Designing an antibody Fv against TusB

The target is the tRNA 5-methylaminomethyl-2-thiouridine synthase TusB: MLHIIKSEAGFQQAKTYLKKGDDVLFVESACYLAMSVDTTQEWQCYFLEQDMDARGLVTEGRKSLQVTDFKGFVELTERHIASTTWD

The starting binder is an antibody Fv: VH: QVQLVQSGAEVKKPGSSVKVSCKASGYTFTDYRINWVRQAPGQGLEYLGIITPKYDRTNYNEKFKGRVTITADKSTSTAYMELSSLRSEDTAVYYCARQPLFYTSDSTYENVWGQGTMVTVSS VL: DVVMTQSPLSLPVTLGQPASISCRSSQSLEELPGYAYFYWFQQRPGQSPRRLIYQISNRASGVPDRFSGSGSGTDFTLKISRVEAEDVGVYYCMQQHGYQFTFGQGTKLEIK

Here is the predicted structure of the unmutated complex.
């Protein structure tokens, strides 16, 4: 399943539903979670490049973070039967 | 061999403009942002603005809004900072410094600054 | 408008002794609880500034482990466990929020 996270509050709600094999895409203000998110989980996390850049976010020292563009976003939606948005 | 090489010292009259260049080498220019910072003699550091060459986006310190213009030429990997309506208090060393756009997990890179450009504004 | 205030402005230290520099902001710098784009820079005499610490406590590449950063909210500290002769210079804190960057006024470290 693809989880699209739009805010920190949305992520807090989503965390208990994340499972092995899920992809998590952080967009909008949820991109601030690039500073803190644990990337060693069984699910993969991605950050939308345009929203990262709009906020001046820097990912230095954040190993295994994946930043993706709109093409990558479309690819994530195509890889999953269902997606859920959390705000 | 990552380098930011700035243009030479300048002496300017009040009311004129100055344009400082910052030529980047040893890395992919569009993977980084370029900050501009100045330091008046005996004073601290002051931020002027930043350019993101990948998106051709600039952002300025509000204190300098209307007087500072930052540009980049991707074909020459060079950033420029122009300060207009110069005053004696604009006498300073002007630095460029790079900032990562984003960072891969395997990158060990340095925060790199140019050597500085002395701009003297005197009558 | 964020104001960054360093203390002390002048710091004479005996070689081999510890040093501590404080930086206080006019408002919380945390983008998330426990996380801020907060930096320490060193400027040796006659040189360009050099980054020491990023994101409160992470040492930049090539920075000796005698340098450490800590803090949260509005109060941040740079510590040098044992001052060496090469540590002479001016130390600046800096915060980043989006594309706005604010420096502290600087702390001059000298060997007495």
């Amino acid at each position: 399943m693809l989880h699209i996270i739009k805010s920190e509050a949305g992520f807090q709600q989503a965390k208990t539903y994340l499972k092995k094999g899920d992809d998590v895409l952080f967009v909008e203000s949820a991109c601030y979670l690039a500073m803190s998110v644990d990337t060693t989980q069984e699910w993969q996390c991605y950050f939308l490049e345009q929203d990262m850049d709009a906020r001046g976010l820097v990912t230095e020292g954040r190993k295994s973070l994946q930043v993706t563009d709109f093409k990558g976003f479309v690819e994530l939606t195509e890889r999953h039967i269902a997606s859920t948005t959390w705000d | 061999q990552v380098q930011l090489v700035q243009s030479g010292a300048e002496v300017k009259k009040p009311g004129s403009s100055v344009k400082v260049s910052c030529k980047a080498s040893g890395y992919t220019f569009t993977d980084y942002r370029i900050n501009w910072v100045r330091q008046a003699p005996g004073q601290g550091l002051e931020y002027l603005g930043i350019i993101t060459p990948k998106y051709d986006r600039t952002n300025y310190n509000e204190k300098f809004k209307g007087r500072v213009t930052i540009t980049a030429d991707k074909s020459t990997s060079t950033a420029y900072m122009e300060l207009s309506s110069l005053r004696s208090e604009d006498t300073a060393v002007y630095y460029c410094a790079r900032q990562p756009l984003f960072y891969t997990s395997d990158s060990t890179y340095e925060n790199v600054w140019g050597q500085g450009t002395m701009v003297t504004v005197s009558s | 408008d964020v104001v960054m205030t360093q203390s002390p402005l002048s710091l004479p230290v005996t070689l081999g002794q510890p040093a501590s520099i404080s930086c206080r902001s006019s408002q919380s710098l945390e983008e998330l609880p426990g996380y801020a784009y907060f930096y320490w820079f060193q400027q040796r005499p006659g040189q360009s500034p050099r980054r020491l610490i990023y994101q409160i406590s992470n040492r930049a590449s090539g920075v000796p482990d005698r340098f450490s950063g800590s803090g949260s909210g509005t109060d941040f500290t740079l510590k040098i466990s044992r001052v060496e002769a090469e540590d002479v210079g001016v130390y600046y804190c800096m915060q980043q929020h989006g594309y706005q960057f604010t420096f502290g006024q600087g702390t001059k470290l000298e060997i007495k």

Binder residues carry a VH or VL prefix and are numbered sequentially along each chain, not by an antibody scheme. The site on TusB includes acidic E49 and D53, a loop from G56 to G61, and a helical patch around Y32 and M35. All structures and effects on binding here are computed, and none has been tested by experiment.

The first trial swaps S to L at VH position 105 and Y to R at VL position 54. The serine grazes target K63 and S64, while the framework tyrosine rests against E60 and G61. Is the result a worse binder than the starting design? Yes, it is predicted to bind far worse, and the start remains the current lead. No reliable bound arrangement emerges. Lost aromatic packing may contribute, but neither swap can be singled out.

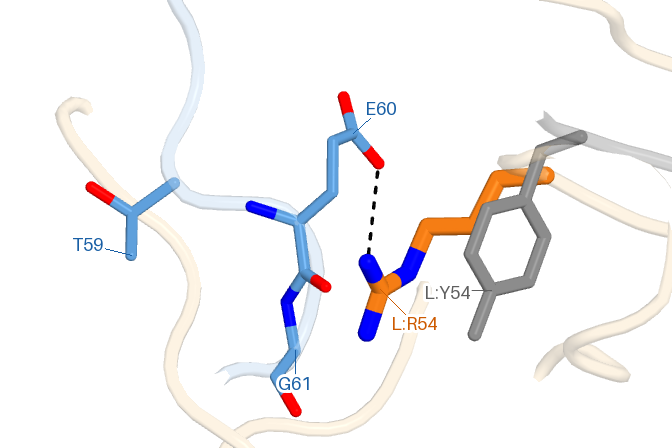
Y to R at VL position 54, with the old side chain in gray, the new in orange, and target T59, E60 and G61 in blue. Only one of the repeated predictions is pictured each time, with dashes for its possible hydrogen bonds; the text goes by what most predictions agree on, which may be fewer bonds.

VH T52, in CDR-H2, only brushes target D53, and VH D106, in CDR-H3, has no lasting target contact. Would swapping T to S at position 52 and D to G at position 106 weaken binding? No, the variant is expected to bind better, and it becomes the current lead. VH S52 hydrogen-bonds to D53, while the glycine makes no steady contact. The new bond is a plausible cause, though this trial alone cannot separate the swaps.

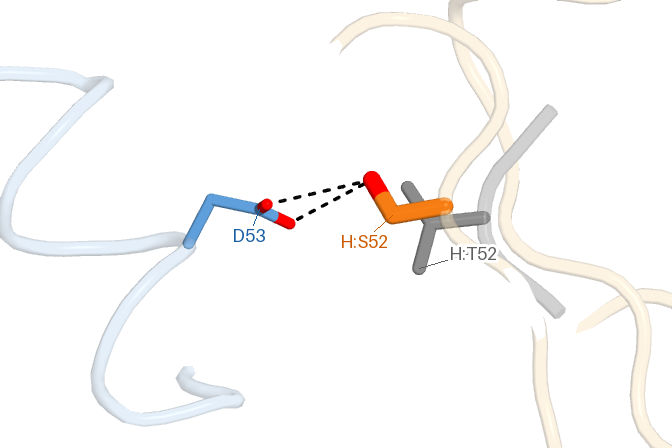
T to S at VH position 52, beside target D53.

VL Y37, in CDR-L1, lies against target M35, L57 and V58 and hydrogen-bonds to the V58 backbone. What do you predict for target engagement after Y to W at position 37? Probably little change, so the tyrosine stays. Tryptophan keeps the M35 and V58 packing without the L57 contact or the hydrogen bond, suggesting that an aromatic surface does most of the work.

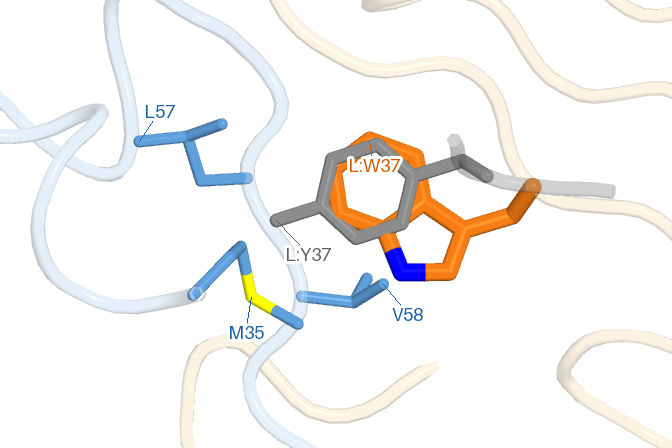
Y to W at VL position 37, with target M35, L57 and V58.

VH K54, in CDR-H2, leans on target E49 and forms a salt bridge with it. Does K to N at position 54 compromise recognition? Yes, predicted recognition suffers, and the swap is dropped. The shorter, neutral asparagine hardly reaches E49. VH F102 gains contact with target M52 and D53, but apparently not enough to replace the charge pair.

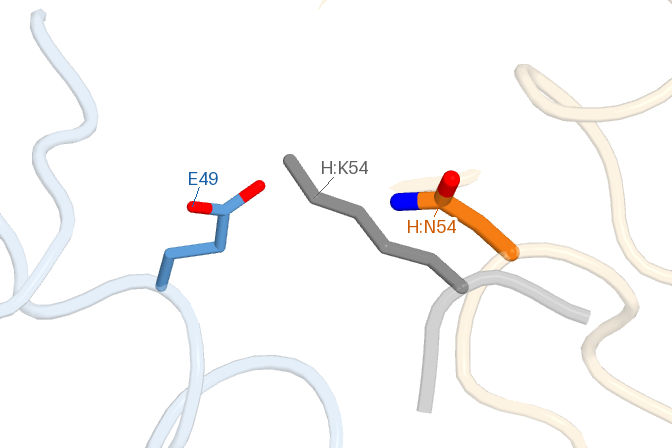
K to N at VH position 54, beside target E49.

Return to VL Y37, with its nonpolar contacts and its bond to the target V58 backbone. Is Y to F at position 37 predicted to improve on the current lead? No, the two are roughly equal, and the tyrosine remains. Like tryptophan, phenylalanine sits against target M35 and V58, so the hydroxyl looks dispensable.

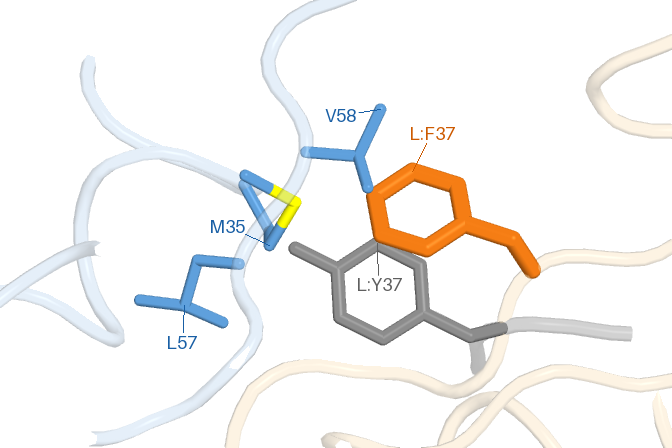
Y to F at VL position 37, with target M35, L57 and V58.

VH R33, in CDR-H1, forms a salt bridge with target D53, touches G56 and hydrogen-bonds to the L57 backbone. VL Y54 rests on target E60. Is the binder worse after R to E at VH position 33 and Y to I at VL position 54? Yes, far worse in the prediction, and both swaps are discarded. The Fv can no longer be placed on the target with confidence. Glutamate may be repelled by D53, but losing the tyrosine ring could also matter.

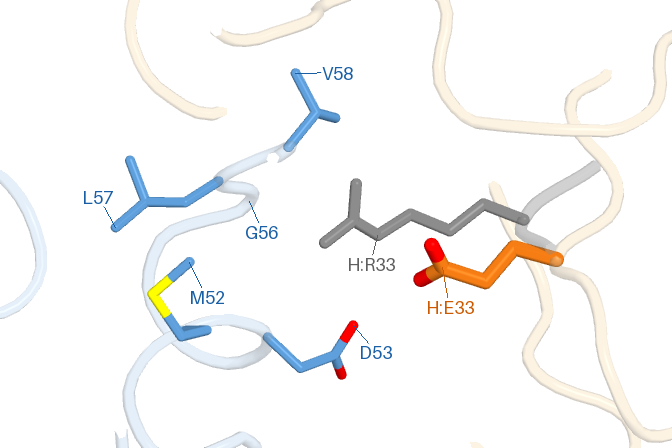
R to E at VH position 33, with the variant laid onto the earlier design's pose beside target M52, D53, G56, L57 and V58.

VL Q96, in CDR-L3, hydrogen-bonds to the backbone of target G56. Would a variant with Q to S at position 96 bind less well than the current lead? Yes, it is expected to bind much less well, so the glutamine stays. Serine has no steady contact with the target and is probably too short to anchor this loop.

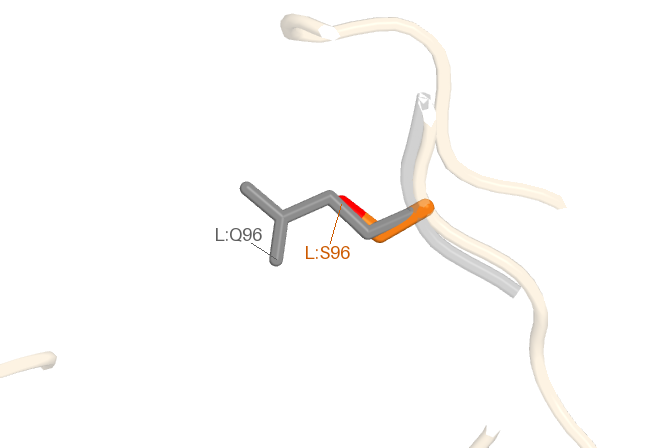
Q to S at VL position 96, with the old binder laid onto the new pose and no target residue close enough to draw.

In CDR-H2, VH Y55 hydrogen-bonds to target E49 and lies along E49, Q50 and D53. VH R57 touches target D53 and A54 and forms a salt bridge with D53. What happens to engagement after Y to R at position 55 and R to K at position 57? Predicted engagement hardly changes, and neither swap is kept. The new arginine pairs with D53, while the lysine only skims D53 and A54. VH S52 loses its hydrogen bond, and VH F102 gains contact with target M52 and D53. These gains and losses may roughly cancel.

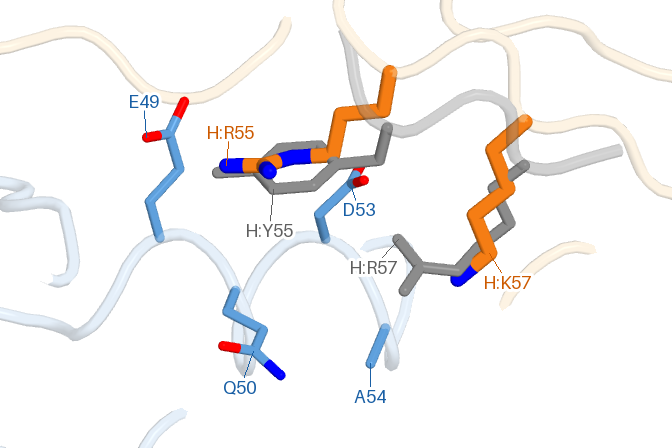
Y to R at VH position 55 and R to K at VH position 57, with target E49, Q50, D53 and A54.

VH S52 hydrogen-bonds to target D53 in the current lead. Does S to R at position 52 compromise recognition? Yes, modelled recognition falls sharply, and the serine stays. Arginine presses against D53 and forms salt bridges with both E49 and D53. Those contacts look favorable and do not explain the loss, although fitting so long a side chain here may carry a cost.

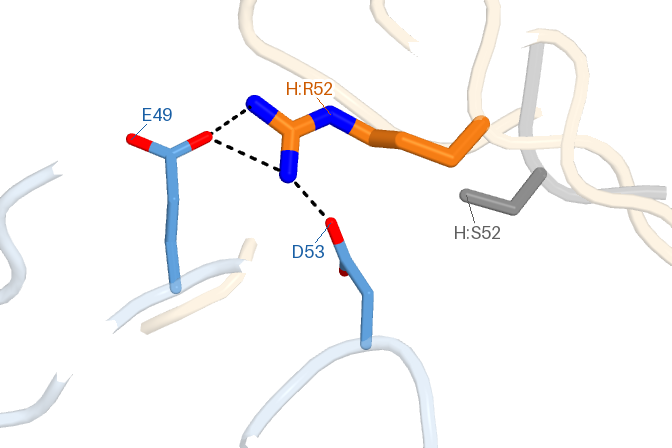
S to R at VH position 52, with target E49 and D53.

VL G98, in CDR-L3, makes only glancing contact with target R55 and G56. Is G to Y at position 98 predicted to be an improvement? No, it comes out about level and is not carried forward. The ring settles against target Y32, R55 and L57, so there appears to be room for it, but the added contact brings no clear benefit.

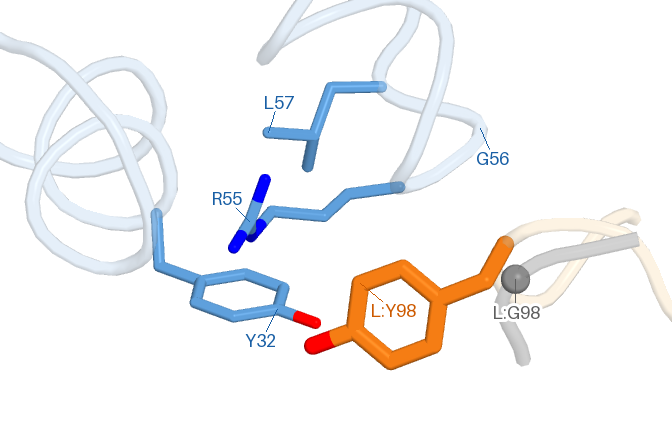
G to Y at VL position 98, with target Y32, R55, G56 and L57.

VH L101, in CDR-H3, rests against target D53. Is the binder worse after L to F at position 101? No, it is predicted to bind better and becomes the current lead. Phenylalanine touches the same residue, so the contacts leave the gain unexplained. Its broader, flatter side chain may fill the space more closely.

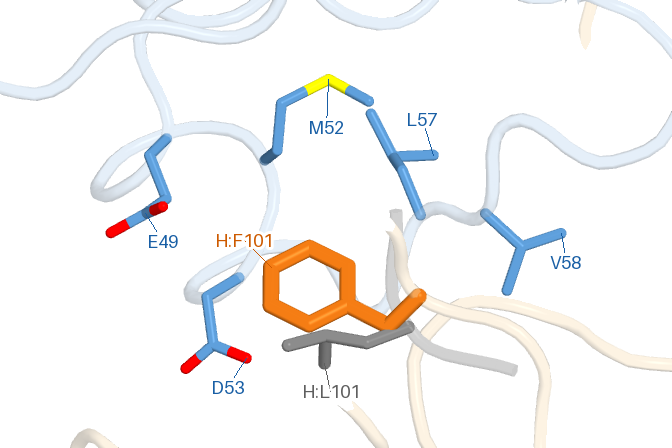
L to F at VH position 101, with target E49, M52, D53, L57 and V58.

VH S52 still hydrogen-bonds to target D53. Would S to T at position 52, which restores the starting residue, make the Fv bind less well? Yes, computed binding is far weaker, and the serine is retained. Threonine scarcely meets D53. VH R33 loses a bond to the target G56 backbone, and VH K54 and VH R57 lose packing, though VH Y109 gains contact with target T59. The extra methyl group may disturb a close fit, and this single swap supports crediting serine with the earlier gain.

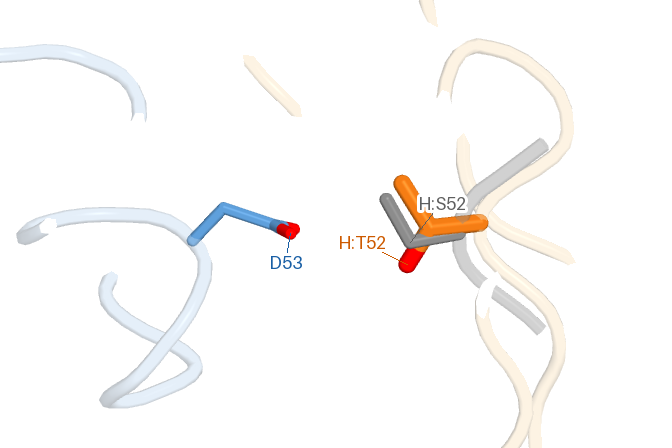
S to T at VH position 52, beside target D53.

VL Y99, in CDR-L3, touches target D53 and G56 and hydrogen-bonds to both the side chain and backbone of D53, the partner of VH S52. What follows for engagement when Y to F at VL position 99 joins S to T at VH position 52? Predicted engagement is weaker, and the current lead stands. Phenylalanine keeps only the G56 contact, and threonine again just brushes D53. VH R33 loses its hold on target G56 and L57, while VH Y109 picks up T59. Threonine alone causes a larger drop, so this trial does not show that the tyrosine hydroxyl is needed.

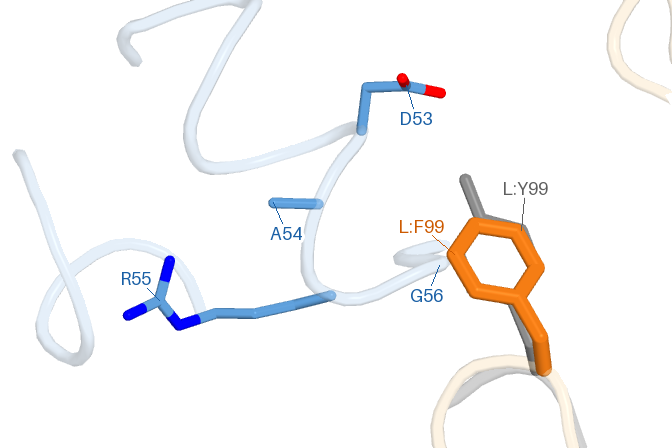
Y to F at VL position 99, with target D53, A54, R55 and G56.

Does S to Y at VH position 52, replacing the serine bonded to target D53 with a hydroxyl-bearing ring, compromise recognition? Yes, severely in the prediction, and the swap is set aside. Tyrosine hydrogen-bonds to target E49 and lies against D53. VH F101 and VH F102 gain contacts, but VH R33 lets go of target G56 and L57. The ring's bulk probably forces its neighbors to rearrange.

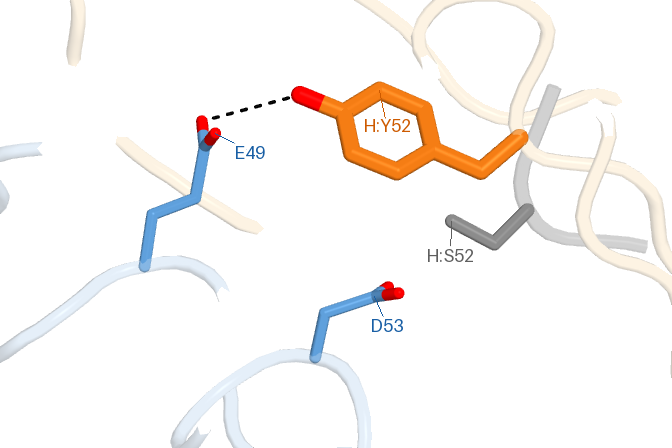
S to Y at VH position 52, with target E49 and D53.

Swapping S to N at VH position 52 puts an amide where the hydroxyl bonds to target D53. Is this predicted to improve on the current lead? No, it is a large step backward, and serine stays. Asparagine also hydrogen-bonds to D53 and sits against it, so the bond alone is evidently not enough. Together with the threonine, arginine and tyrosine results, this suggests that the position needs a very small side chain.

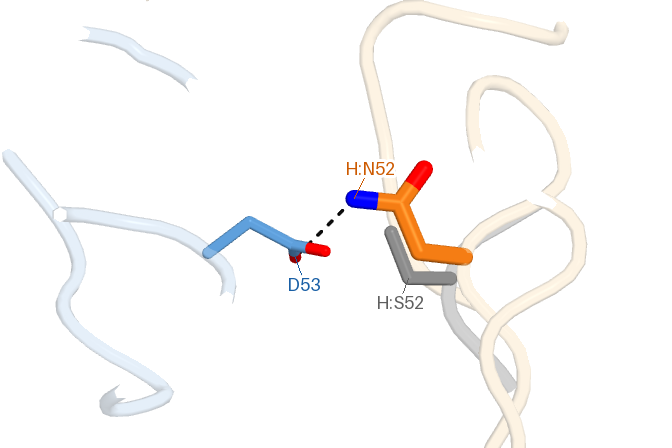
S to N at VH position 52, beside target D53.

VH F101 rests on target D53, while VL E30, in CDR-L1, has no steady target contact. Is the binder worse after F to N at VH position 101 and E to V at VL position 30? No, it is predicted to bind better, and both swaps are kept. VH N101 makes a backbone-to-backbone hydrogen bond with target T59, and the valine has no lasting contact. VH F102 gains packing against target D53 and a backbone hydrogen bond to T59, and VH Y103 bonds to target E49. Meanwhile VH Q99, VH P100 and VL E31 lose contact with target V58, E60 and Y32, respectively. CDR-H3 may be seated more favorably, but neither swap is tested alone.

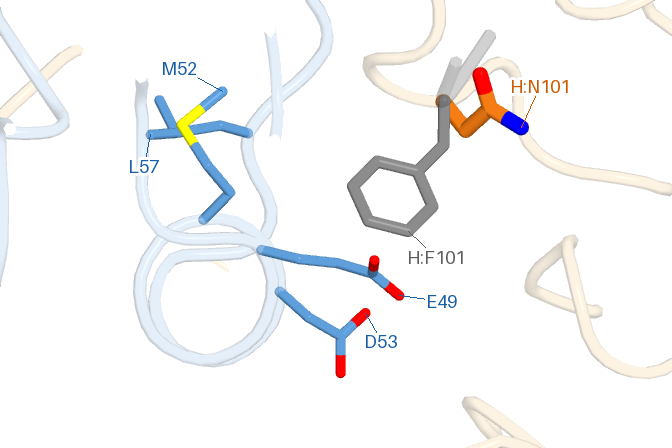
F to N at VH position 101, with target E49, M52, D53 and L57.

This design, carrying VH S52, VH N101, VH G106 and VL V30, is the best overall and is predicted to bind far better than the start, with a confidently modelled interface: VH: QVQLVQSGAEVKKPGSSVKVSCKASGYTFTDYRINWVRQAPGQGLEYLGIISPKYDRTNYNEKFKGRVTITADKSTSTAYMELSSLRSEDTAVYYCARQPNFYTSGSTYENVWGQGTMVTVSS VL: DVVMTQSPLSLPVTLGQPASISCRSSQSLVELPGYAYFYWFQQRPGQSPRRLIYQISNRASGVPDRFSGSGSGTDFTLKISRVEAEDVGVYYCMQQHGYQFTFGQGTKLEIK

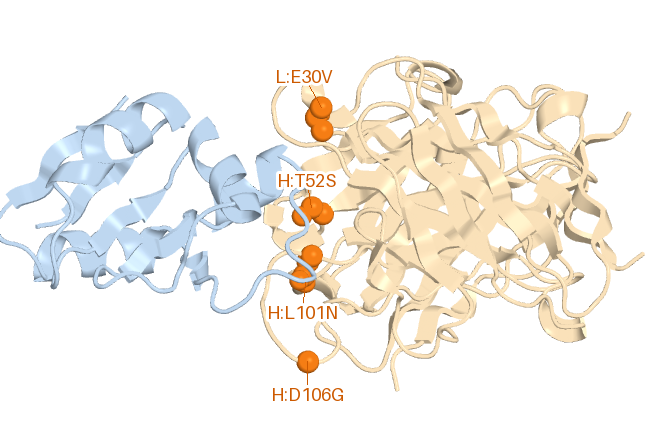
The whole final complex, with the target in pale blue, the binder in pale orange and the side chains that differ from the start as orange spheres.

The predictions favor a binder that meets target E49 and D53 with positive charges and hydrogen bonds while gripping the backbone of the adjoining loop. The clearest preferences are a small serine at VH 52, a lysine at VH 54 to pair with target E49, and a glutamine at VL 96 long enough to reach target G56. At VH 101, phenylalanine is favored over leucine, and asparagine together with VL V30 does better still, with CDR-H3 bonding to target T59. Any of the three aromatic residues tried serves at VL 37. VH R33 and VL Y54 look worth keeping, though that evidence comes from paired swaps. VH Y55, VH R57 and VL Y99 help surround target D53, but none is shown to be essential.

The predictions argue against enlarging VH 52, removing the charge at VH 54 or shortening VL 96. They also caution against adding contacts for their own sake, since extra packing at VL 98 brings no clear gain and extra salt bridges at VH 52 come with a large loss.